Reading antibody mutations against HPr

The target is the phosphocarrier protein HPr from Mycoplasmatota, a small protein that relays phosphoryl groups during bacterial sugar uptake.

Target sequence: MEREFVVTNEQGIHARPATKLVQLANDFSADLDLLYKGSTVDLKSIMGVLSLGVTRGSLVVIRANGEDENEAIKQITKFFQELNN

Starting antibody Fv: VH: DVQLQESGPSLVKPSQTLSLTCSVTGDSITKGFQSWIRKFPGNRLEYMGYVNIDGISDYNPSLKSRISITRDTSKNQYYLDLNSVTTEDTATYYCANYNGRYWGQGTLVTVSA VL: DIVLTQSPATLSVTPGNSVSLSCRASQSVGWLLHWYQQKSHESPRLLIKYISALMSGIPSRFRGRGRGTRFRLSINSVETEDFGMYFCQQRDFLPNTFGGGTKLEIK

Predicted structure:
Amino acid sequence: MEREFVVTNEQGIHARPATKLVQLANDFSADLDLLYKGSTVDLKSIMGVLSLGVTRGSLVVIRANGEDENEAIKQITKFFQELNN
Amino acid sequence: DVQLQESGPSLVKPSQTLSLTCSVTGDSITKGFQSWIRKFPGNRLEYMGYVNIDGISDYNPSLKSRISITRDTSKNQYYLDLNSVTTEDTATYYCANYNGRYWGQGTLVTVSA
Amino acid sequence: DIVLTQSPATLSVTPGNSVSLSCRASQSVGWLLHWYQQKSHESPRLLIKYISALMSGIPSRFRGRGRGTRFRLSINSVETEDFGMYFCQQRDFLPNTFGGGTKLEIK
């Protein structure tokens, strides 16, 4: 299951939102990936998420695979909605 | 099914190090954060800290000078070390993962002279 | 640290009656507010995540609600299996913190 998000907040996915996103991802047993500019990282890895350098205006894809993939996508959608506001 | 089991001593003397093991079956400990939580007499819960999928630990600031959480991925186990214990560290210690989706049964550790 | 204050500390109820448990945060928290149940001699059990989402297998008589600093857990028509401790938890700010608990006991 995949879903696209555009990051519109001024500082992108910097340390504070990256920490919260990674913490949220840990709620789920599903495999969760963050895709950006041809790179793929484990969404549960703070080092991975920060290494991508996601900035304002960036398109990212979240890929979820597992028993709780639907709930994972639902909550990650809420994270990006709140980040972008 | 994911299962967690705490093991270690039930009695520790003041000033010593409390050391516990969590053995995990049914999933790899590298797939999520592996946590320790304790419950004091009187039912207060404290989140102690975790080791993340990168092997990096993060601790409750109240414990930061005394706590170490480590793991051994080849044994699928993770560990709690709490240094310089006092009687105030008497508690039931739980291991948990996926932010509390799965818990061990808990182990009571008494700190007494 | 975010302090979660639960009230009442103890709630005595006759089975069949409904109850409401309060959790108040020392500052506003987002939607990462959860509820645990702990029965005697058992580990904590995750009951509700994200204020109001029931975990799989949790009866519909449980309901969570709230926002900001004020949250509630309701149990409609309490059953004998519901007696025990109830804890709220926030995971919006580090360190993660729990409330002091409400003991639900038979009247």
């Amino acid at each position: 299951m995949e879903r696209e998000f555009v990051v519109t907040n001024e500082q992108g996915i910097h340390a504070r939102p990256a920490t919260k996103l990674v913490q949220l991802a840990n709620d789920f047993s599903a495999d969760l990936d963050l895709l950006y500019k041809g790179s793929t990282v484990d969404l549960k890895s703070i080092m991975g998420v920060l290494s991508l350098g996601v900035t304002r205006g960036s398109l990212v894809v979240i890929r979820a695979n597992g028993e709780d993939e639907n709930e994972a996508i639902k909550q990650i959608t809420k994270f990006f909605q709140e980040l972008n506001n | 099914d994911v299962q967690l089991q705490e093991s270690g001593p039930s009695l520790v003397k003041p000033s010593q190090t409390l050391s516990l093991t969590c053995s995990v079956t049914g999933d790899s400990i590298t797939k999520g954060f592996q946590s320790w939580i304790r419950k004091f007499p009187g039912n207060r819960l404290e989140y102690m800290g975790y080791v993340n999928i990168d092997g990096i630990s993060d601790y409750n600031p109240s414990l930061k000078s005394r706590i170490s959480i480590t793991r051994d991925t080849s044994k699928n186990q993770y560990y709690l070390d709490l240094n310089s214990v006092t009687t105030e560290d008497t508690a039931t210690y739980y291991c948990a993962n996926y932010n509390g989706r799965y818990w061990g049964q808990g182990t009571l550790v008494t700190v007494s002279a | 640290d975010i302090v979660l204050t639960q009230s009442p500390a103890t709630l005595s109820v006759t089975p069949g009656n409904s109850v409401s448990l309060s959790c108040r945060a020392s500052q506003s928290v987002g939607w990462l507010l959860h509820w645990y149940q702990q029965k005697s001699h058992e580990s904590p059990r995750l009951l509700i995540k994200y204020i109001s989402a029931l975990m799989s297998g949790i009866p519909s008589r449980f309901r969570g609600r709230g926002r900001g600093t004020r949250f509630r857990l309701s149990i409609n028509s309490v059953e004998t299996e519901d007696f025990g401790m109830y804890f709220c938890q926030q995971r919006d700010f580090l360190p993660n913190t729990f409330g002091g608990g409400t003991k639900l006991e038979i009247k």

The site centers on the helical stretch from K20 to D27, flanked by K44 to M47 and by a second helix carrying Q75 to E82. H: and L: mark the antibody's heavy and light chains, and target residues have no prefix. Numbering is sequential along each chain. The baseline is the best design so far.

All structures and binding effects here are computed, and would take experiments to confirm.

1. Q: What happens to the starting design with H:Q34->R, H:I53->T, H:I56->L and L:R91->K? A: Predicted binding is improved, and this mutant becomes the baseline. In CDR-H2, H:I53 lies against D42, K44 and S45, whereas threonine stays against K44 and hydrogen-bonds to its backbone. L:K91 keeps the salt bridge to D27 and also packs against it. H:L56 loses steady contact with M47, and neither residue at H:34 holds a contact. Threonine plausibly suits its polar surroundings, but the credit cannot be divided.

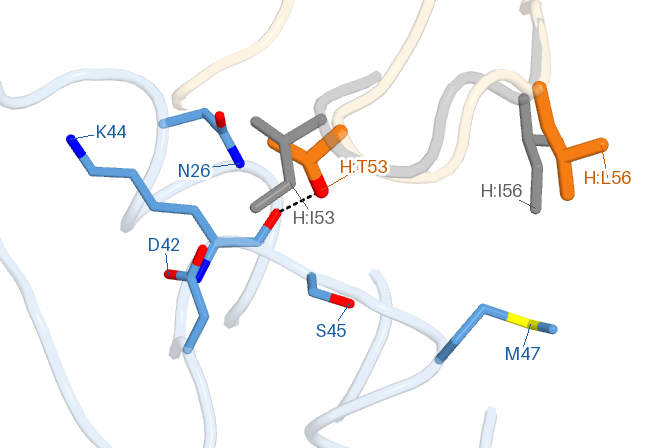
H:I53->T and H:I56->L near D42, K44, S45 and M47, with old side chains gray, new ones orange and target residues blue. Throughout, dashed lines are the polar contacts of just the one model drawn; the text goes by what most predictions agree on, which may be fewer bonds.

2. Q: How does L:Y50->K, in CDR-L2, fare? A: It brings a large predicted loss. Tyrosine hydrogen-bonds to D27 and rests against F28, E71 and Q75. Lysine forms a salt bridge with D27 and still meets F28 and Q75, but leaves E71. A flexible charged chain seems a poor substitute for the ring.

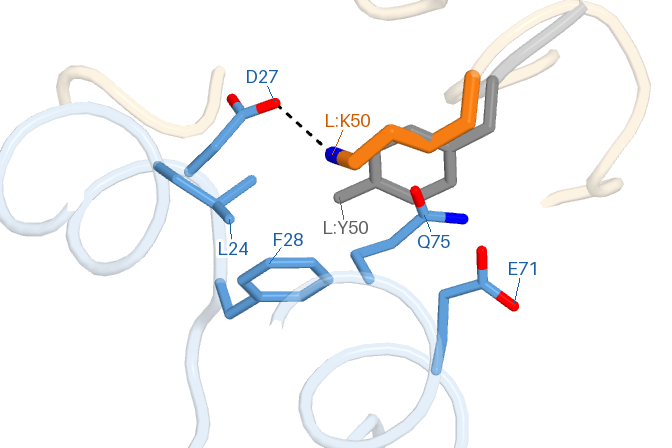
L:Y50->K with D27, F28, E71 and Q75.

3. Q: What about L:Y50->E? A: Predicted affinity is lower. Glutamate replaces the hydrogen bond to D27 with a nearby like charge, and the salt bridge from L:K49 to D27 disappears. Yet lysine fares worse, so charge alone cannot explain the pair. Their shared problem is probably the missing tyrosine.

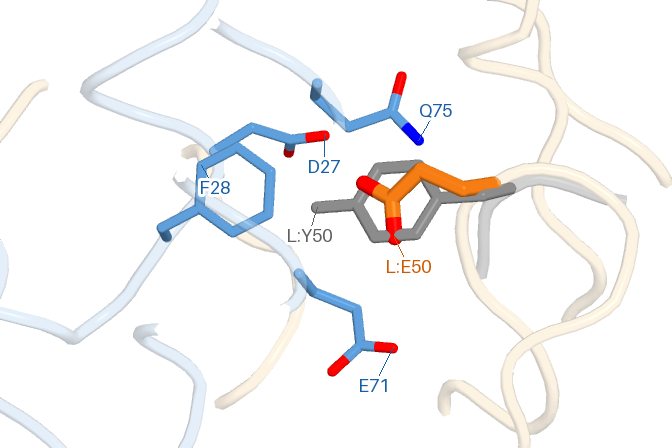
L:Y50->E with D27, F28, E71 and Q75.

4. Q: What follows from H:N99->S and H:R101->G in CDR-H3, with L:K91->R? A: The mutant is much less likely to bind, by the model. H:S99 still packs against D27, and L:R91 still pairs with its charge. Glycine, however, gives up H:R101's hydrogen bond to S29 and salt bridges to E67 and D68. That is the likeliest cause, though it is not isolated.

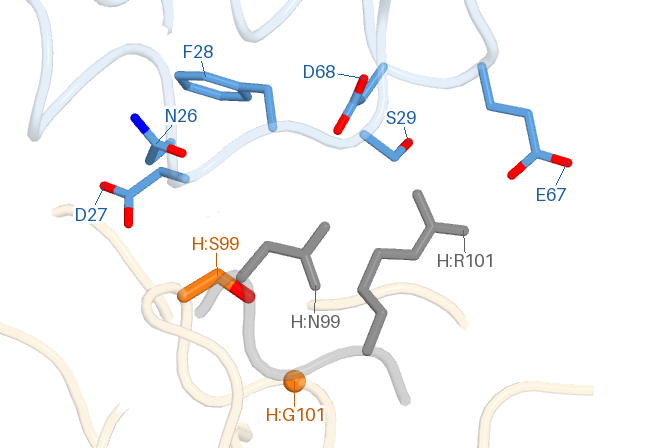
H:N99->S and H:R101->G near D27, S29, E67 and D68.

5. Q: How do H:G32->S and H:F33->Y in CDR-H1 combine with the framework mutation L:K49->V? A: Predicted binding is reduced. H:S32 only grazes N26, as glycine does, and H:Y33 keeps phenylalanine's contacts with V22, Q23 and N26. Valine loses both of L:K49's links to D27, a salt bridge and a hydrogen bond to its backbone, which may account for the drop.

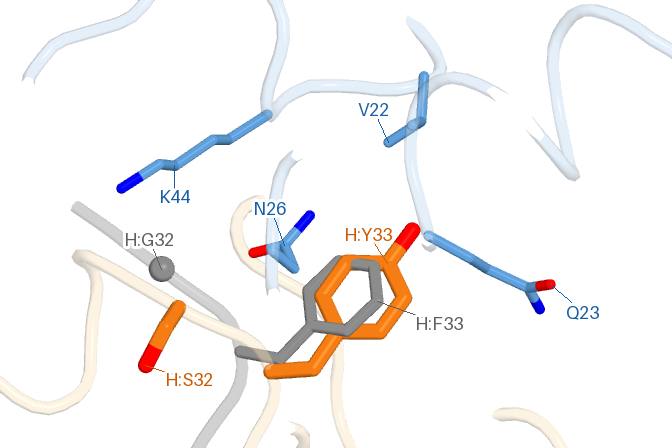
H:F33->Y and H:G32->S with V22, Q23, N26 and K44.

6. Q: What does H:G32->L do? A: Predicted binding is essentially unchanged, so the baseline keeps glycine. Leucine reaches N26 and K44, where glycine just brushes N26. There appears to be room here, but a hydrocarbon against these polar residues earns little.

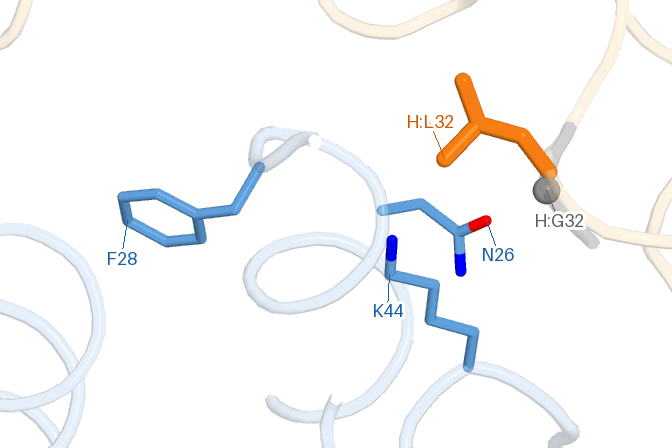
H:G32->L with N26, F28 and K44.

7. Q: And H:G32->K? A: Predicted affinity is far lower. Lysine skims N26, S29 and K44 without finding a partner. Since leucine is tolerated, the trouble is probably an unpaired positive charge near K44 rather than bulk.

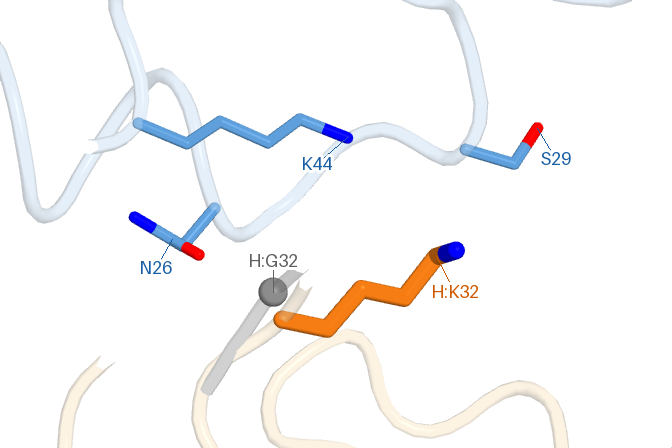
H:G32->K with N26, S29 and K44.

8. Q: What is the effect of H:Y98->M in CDR-H3? A: The result is a large predicted loss. Tyrosine lies against N26, while methionine meets Q23 instead. H:F33 also loses its backbone hydrogen bond to N26, and H:T53 its packing on K44, suggesting that the rigid ring helps seat other loops.

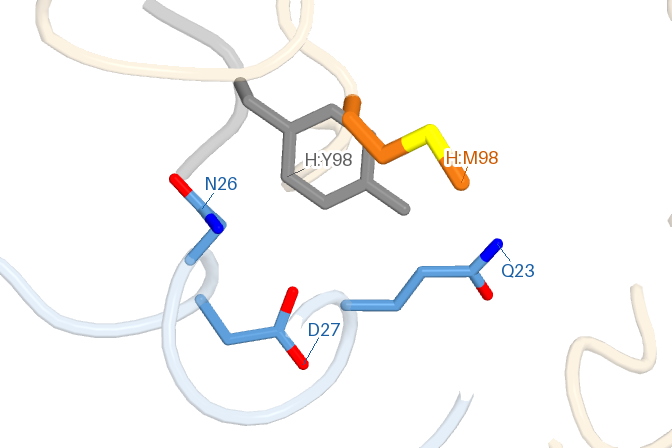
H:Y98->M with Q23, N26 and D27.

9. Q: What comes of H:F33->S, H:T53->K and H:D54->L? A: The model makes this mutant less likely to bind, and its pose shifts. H:S33 hydrogen-bonds to N26 but lacks the ring's packing on V22, Q23 and N26. H:K53 trades the hydrogen bond to K44's backbone for a salt bridge with D31, bringing its charge close to K44. H:L54 rests on D42, abandoning aspartate's hydrogen bonds to S45 and the backbone of I46 and M47. Any of these could contribute.

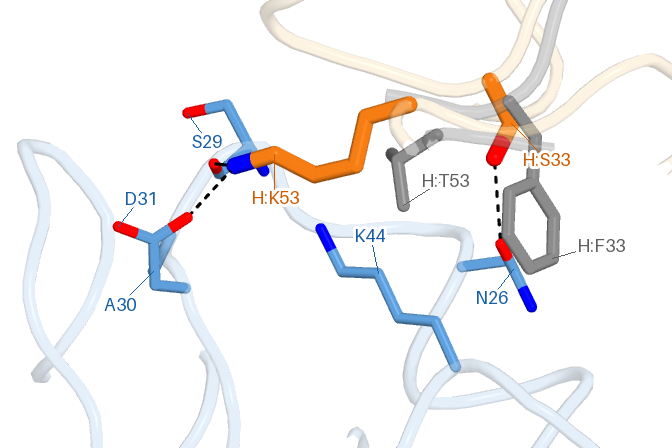
H:T53->K and H:F33->S near N26, D31 and K44, with the old binder laid onto the new pose.

10. Q: How does H:F33->I compare with the baseline? A: Predicted binding is sharply reduced. Isoleucine keeps the backbone hydrogen bond to N26 and packs against Q23 and N26, but misses V22. Being hydrophobic is apparently not enough, and a broad, flat ring seems to cover this helix face better.

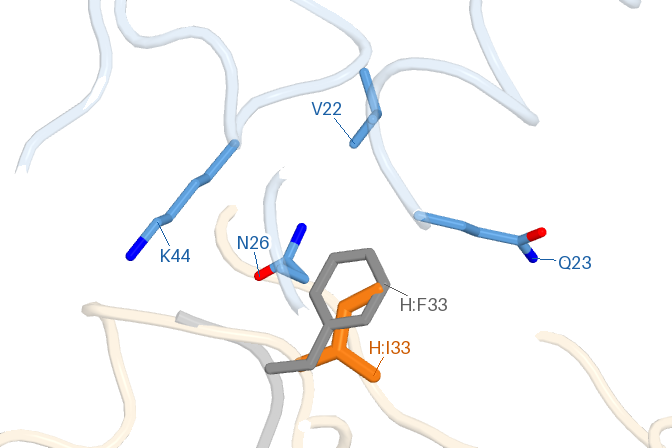
H:F33->I with V22, Q23 and N26.

11. Q: What does L:N96->Y, in CDR-L3, bring? A: It gives a predicted gain and is carried forward. Asparagine has no steady contact, and tyrosine only just reaches Q23. Elsewhere, H:Y50 gains a hydrogen bond to Q23, L:Y50 meets L24, and L:A53 takes over packing on E71. The direct contact explains little, so the ring may act by positioning its neighbors.

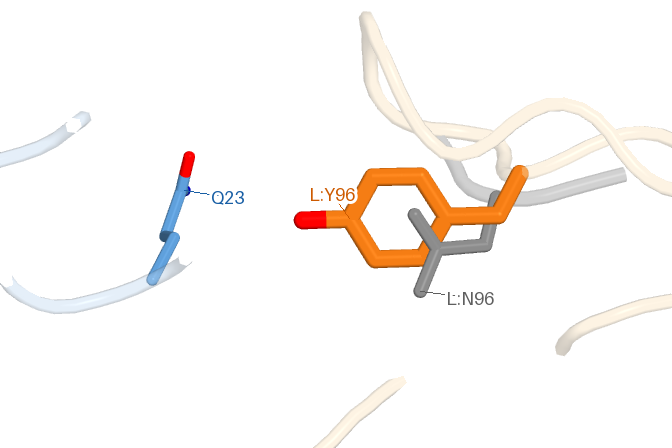
L:N96->Y with Q23.

12. Q: What happens with H:N99->S, L:L32->F and L:L94->E? A: Predicted affinity is higher, and all three join the baseline. Two positions without steady contacts now engage the target: L:F32 in CDR-L1 packs against K20, and L:E94 in CDR-L3 hydrogen-bonds to Q23. A ring suits lysine's long hydrocarbon stem, and a carboxylate can accept a hydrogen bond from glutamine's amide. H:S99 stays against D27. No mutation can be credited alone.

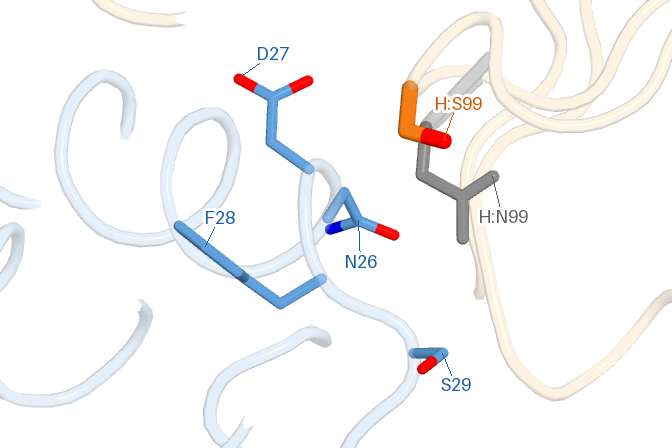
H:N99->S with N26, D27, F28 and S29.

13. Q: How do H:G32->T, H:F33->Y, L:Y50->S and L:K91->R fare together? A: They cause a large predicted loss. L:S50 hydrogen-bonds to Q75 but loses tyrosine's hold on D27 and F28. H:Y33 no longer packs against Q23, while H:T32 still only grazes N26 and L:R91 keeps the D27 salt bridge. The missing L:Y50 ring is a likely contributor, in line with mutants 2 and 3.

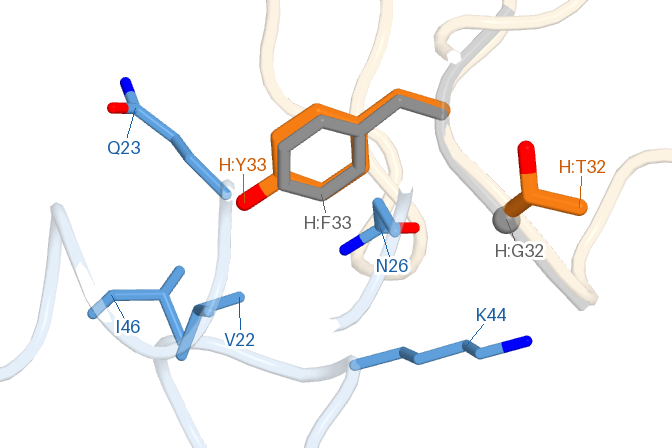
H:F33->Y and H:G32->T with V22, Q23, N26 and K44.

14. Q: What is the result of L:K91->H? A: Predicted binding is reduced. Lysine forms a salt bridge with D27, which the shorter, mostly neutral histidine hardly reaches. L:K49 picks up a salt bridge to D27, apparently without making up the difference.

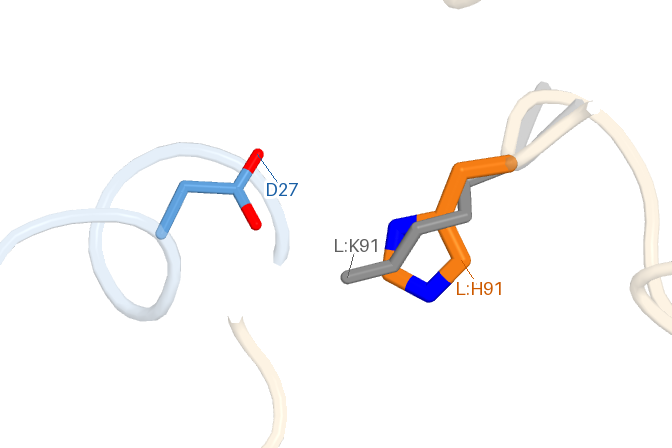
L:K91->H with D27.

15. Q: What about H:F33->Y, H:T53->S, H:D54->N and H:S99->N? A: By the model, binding is much less likely. H:N54 keeps the hydrogen bond to S45 but loses those to the backbone of I46 and M47, plausibly because an amide accepts from backbone NH groups less well than a carboxylate. H:Y33 loses V22 and Q23. H:S53 still bonds to K44's backbone, without threonine's packing, and H:N99 stays against D27. These effects cannot be separated.

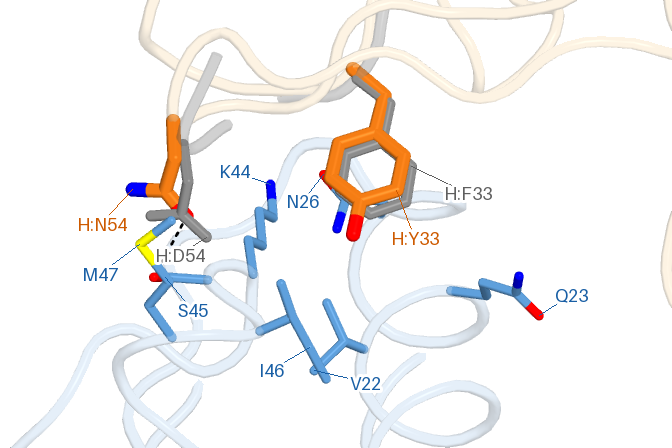
H:F33->Y and H:D54->N near V22, Q23, N26, S45, I46 and M47.

16. Q: What does H:Y98->S do? A: Predicted affinity falls a long way. In this baseline, tyrosine spans Q23, N26 and D27. Serine hydrogen-bonds to N26's backbone but packs only against that residue, and H:Y50 loses its bond to Q23. As with methionine, the ring's shape seems hard to replace.

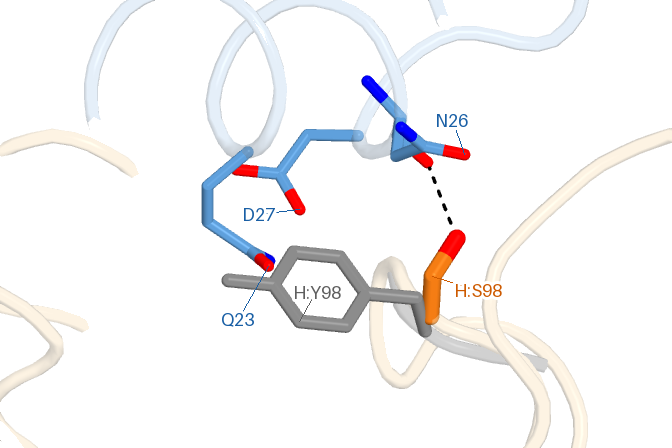
H:Y98->S with Q23, N26 and D27.

17. Q: What follows from H:D54->S, H:L56->V, H:Y98->R and L:Y50->I? A: The predicted loss is large, and the mutant cannot be placed reliably on the target, so its contacts are unknown. It removes the aspartate that binds S45 to M47, the leucine now resting on M47, and both tyrosines beside D27. Losing several anchors together is a plausible cause.

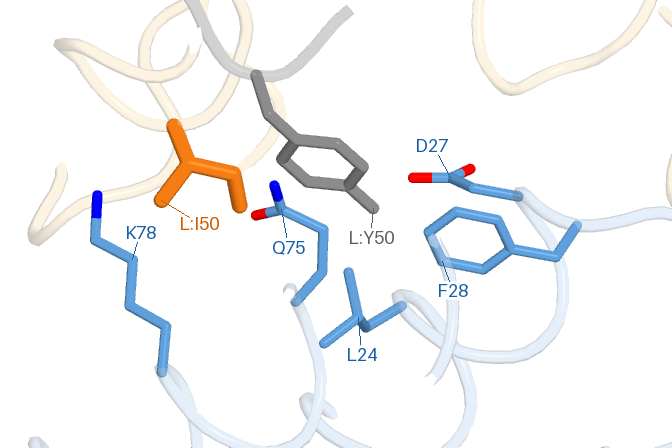
L:Y50->I with L24, D27, F28 and Q75.

The best design overall is mutant 12, a large predicted gain over the start. It carries H:Q34->R, H:I53->T, H:I56->L, H:N99->S, L:L32->F, L:R91->K, L:L94->E and L:N96->Y.

Final sequence: VH: DVQLQESGPSLVKPSQTLSLTCSVTGDSITKGFRSWIRKFPGNRLEYMGYVNTDGLSDYNPSLKSRISITRDTSKNQYYLDLNSVTTEDTATYYCANYSGRYWGQGTLVTVSA VL: DIVLTQSPATLSVTPGNSVSLSCRASQSVGWFLHWYQQKSHESPRLLIKYISALMSGIPSRFRGRGRGTRFRLSINSVETEDFGMYFCQQKDFEPYTFGGGTKLEIK

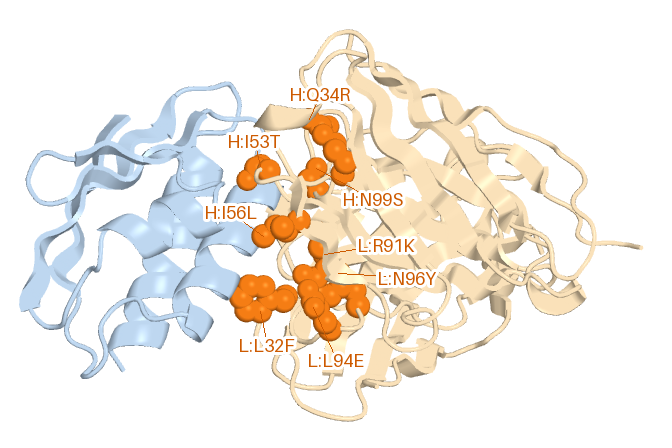
The whole final complex, with the target pale blue, the binder pale orange and side chains that differ from the start as orange spheres.

Against this target, the predictions favor aromatic rings over the stretch from V22 to F28: phenylalanine at H:33 and tyrosine at H:98 and L:50. Every single replacement tried at these positions brings a predicted loss. They also favor a positive side chain at L:91 to pair with D27, and tyrosine at L:96, which in the final model joins H:Y50 and L:E94 in hydrogen-bonding to Q23.

With less direct evidence, they favor aspartate at H:54 and threonine at H:53 along K44 to M47, phenylalanine at L:32 against K20, and keeping L:K49 and H:R101. L:W31, against Q75, K78, F79 and E82, and L:D92, paired with K20, also contribute contacts but are untested.

The predictions argue against lysine at H:32, either charge at L:50, and trading a well-seated ring for a new hydrogen bond or salt bridge.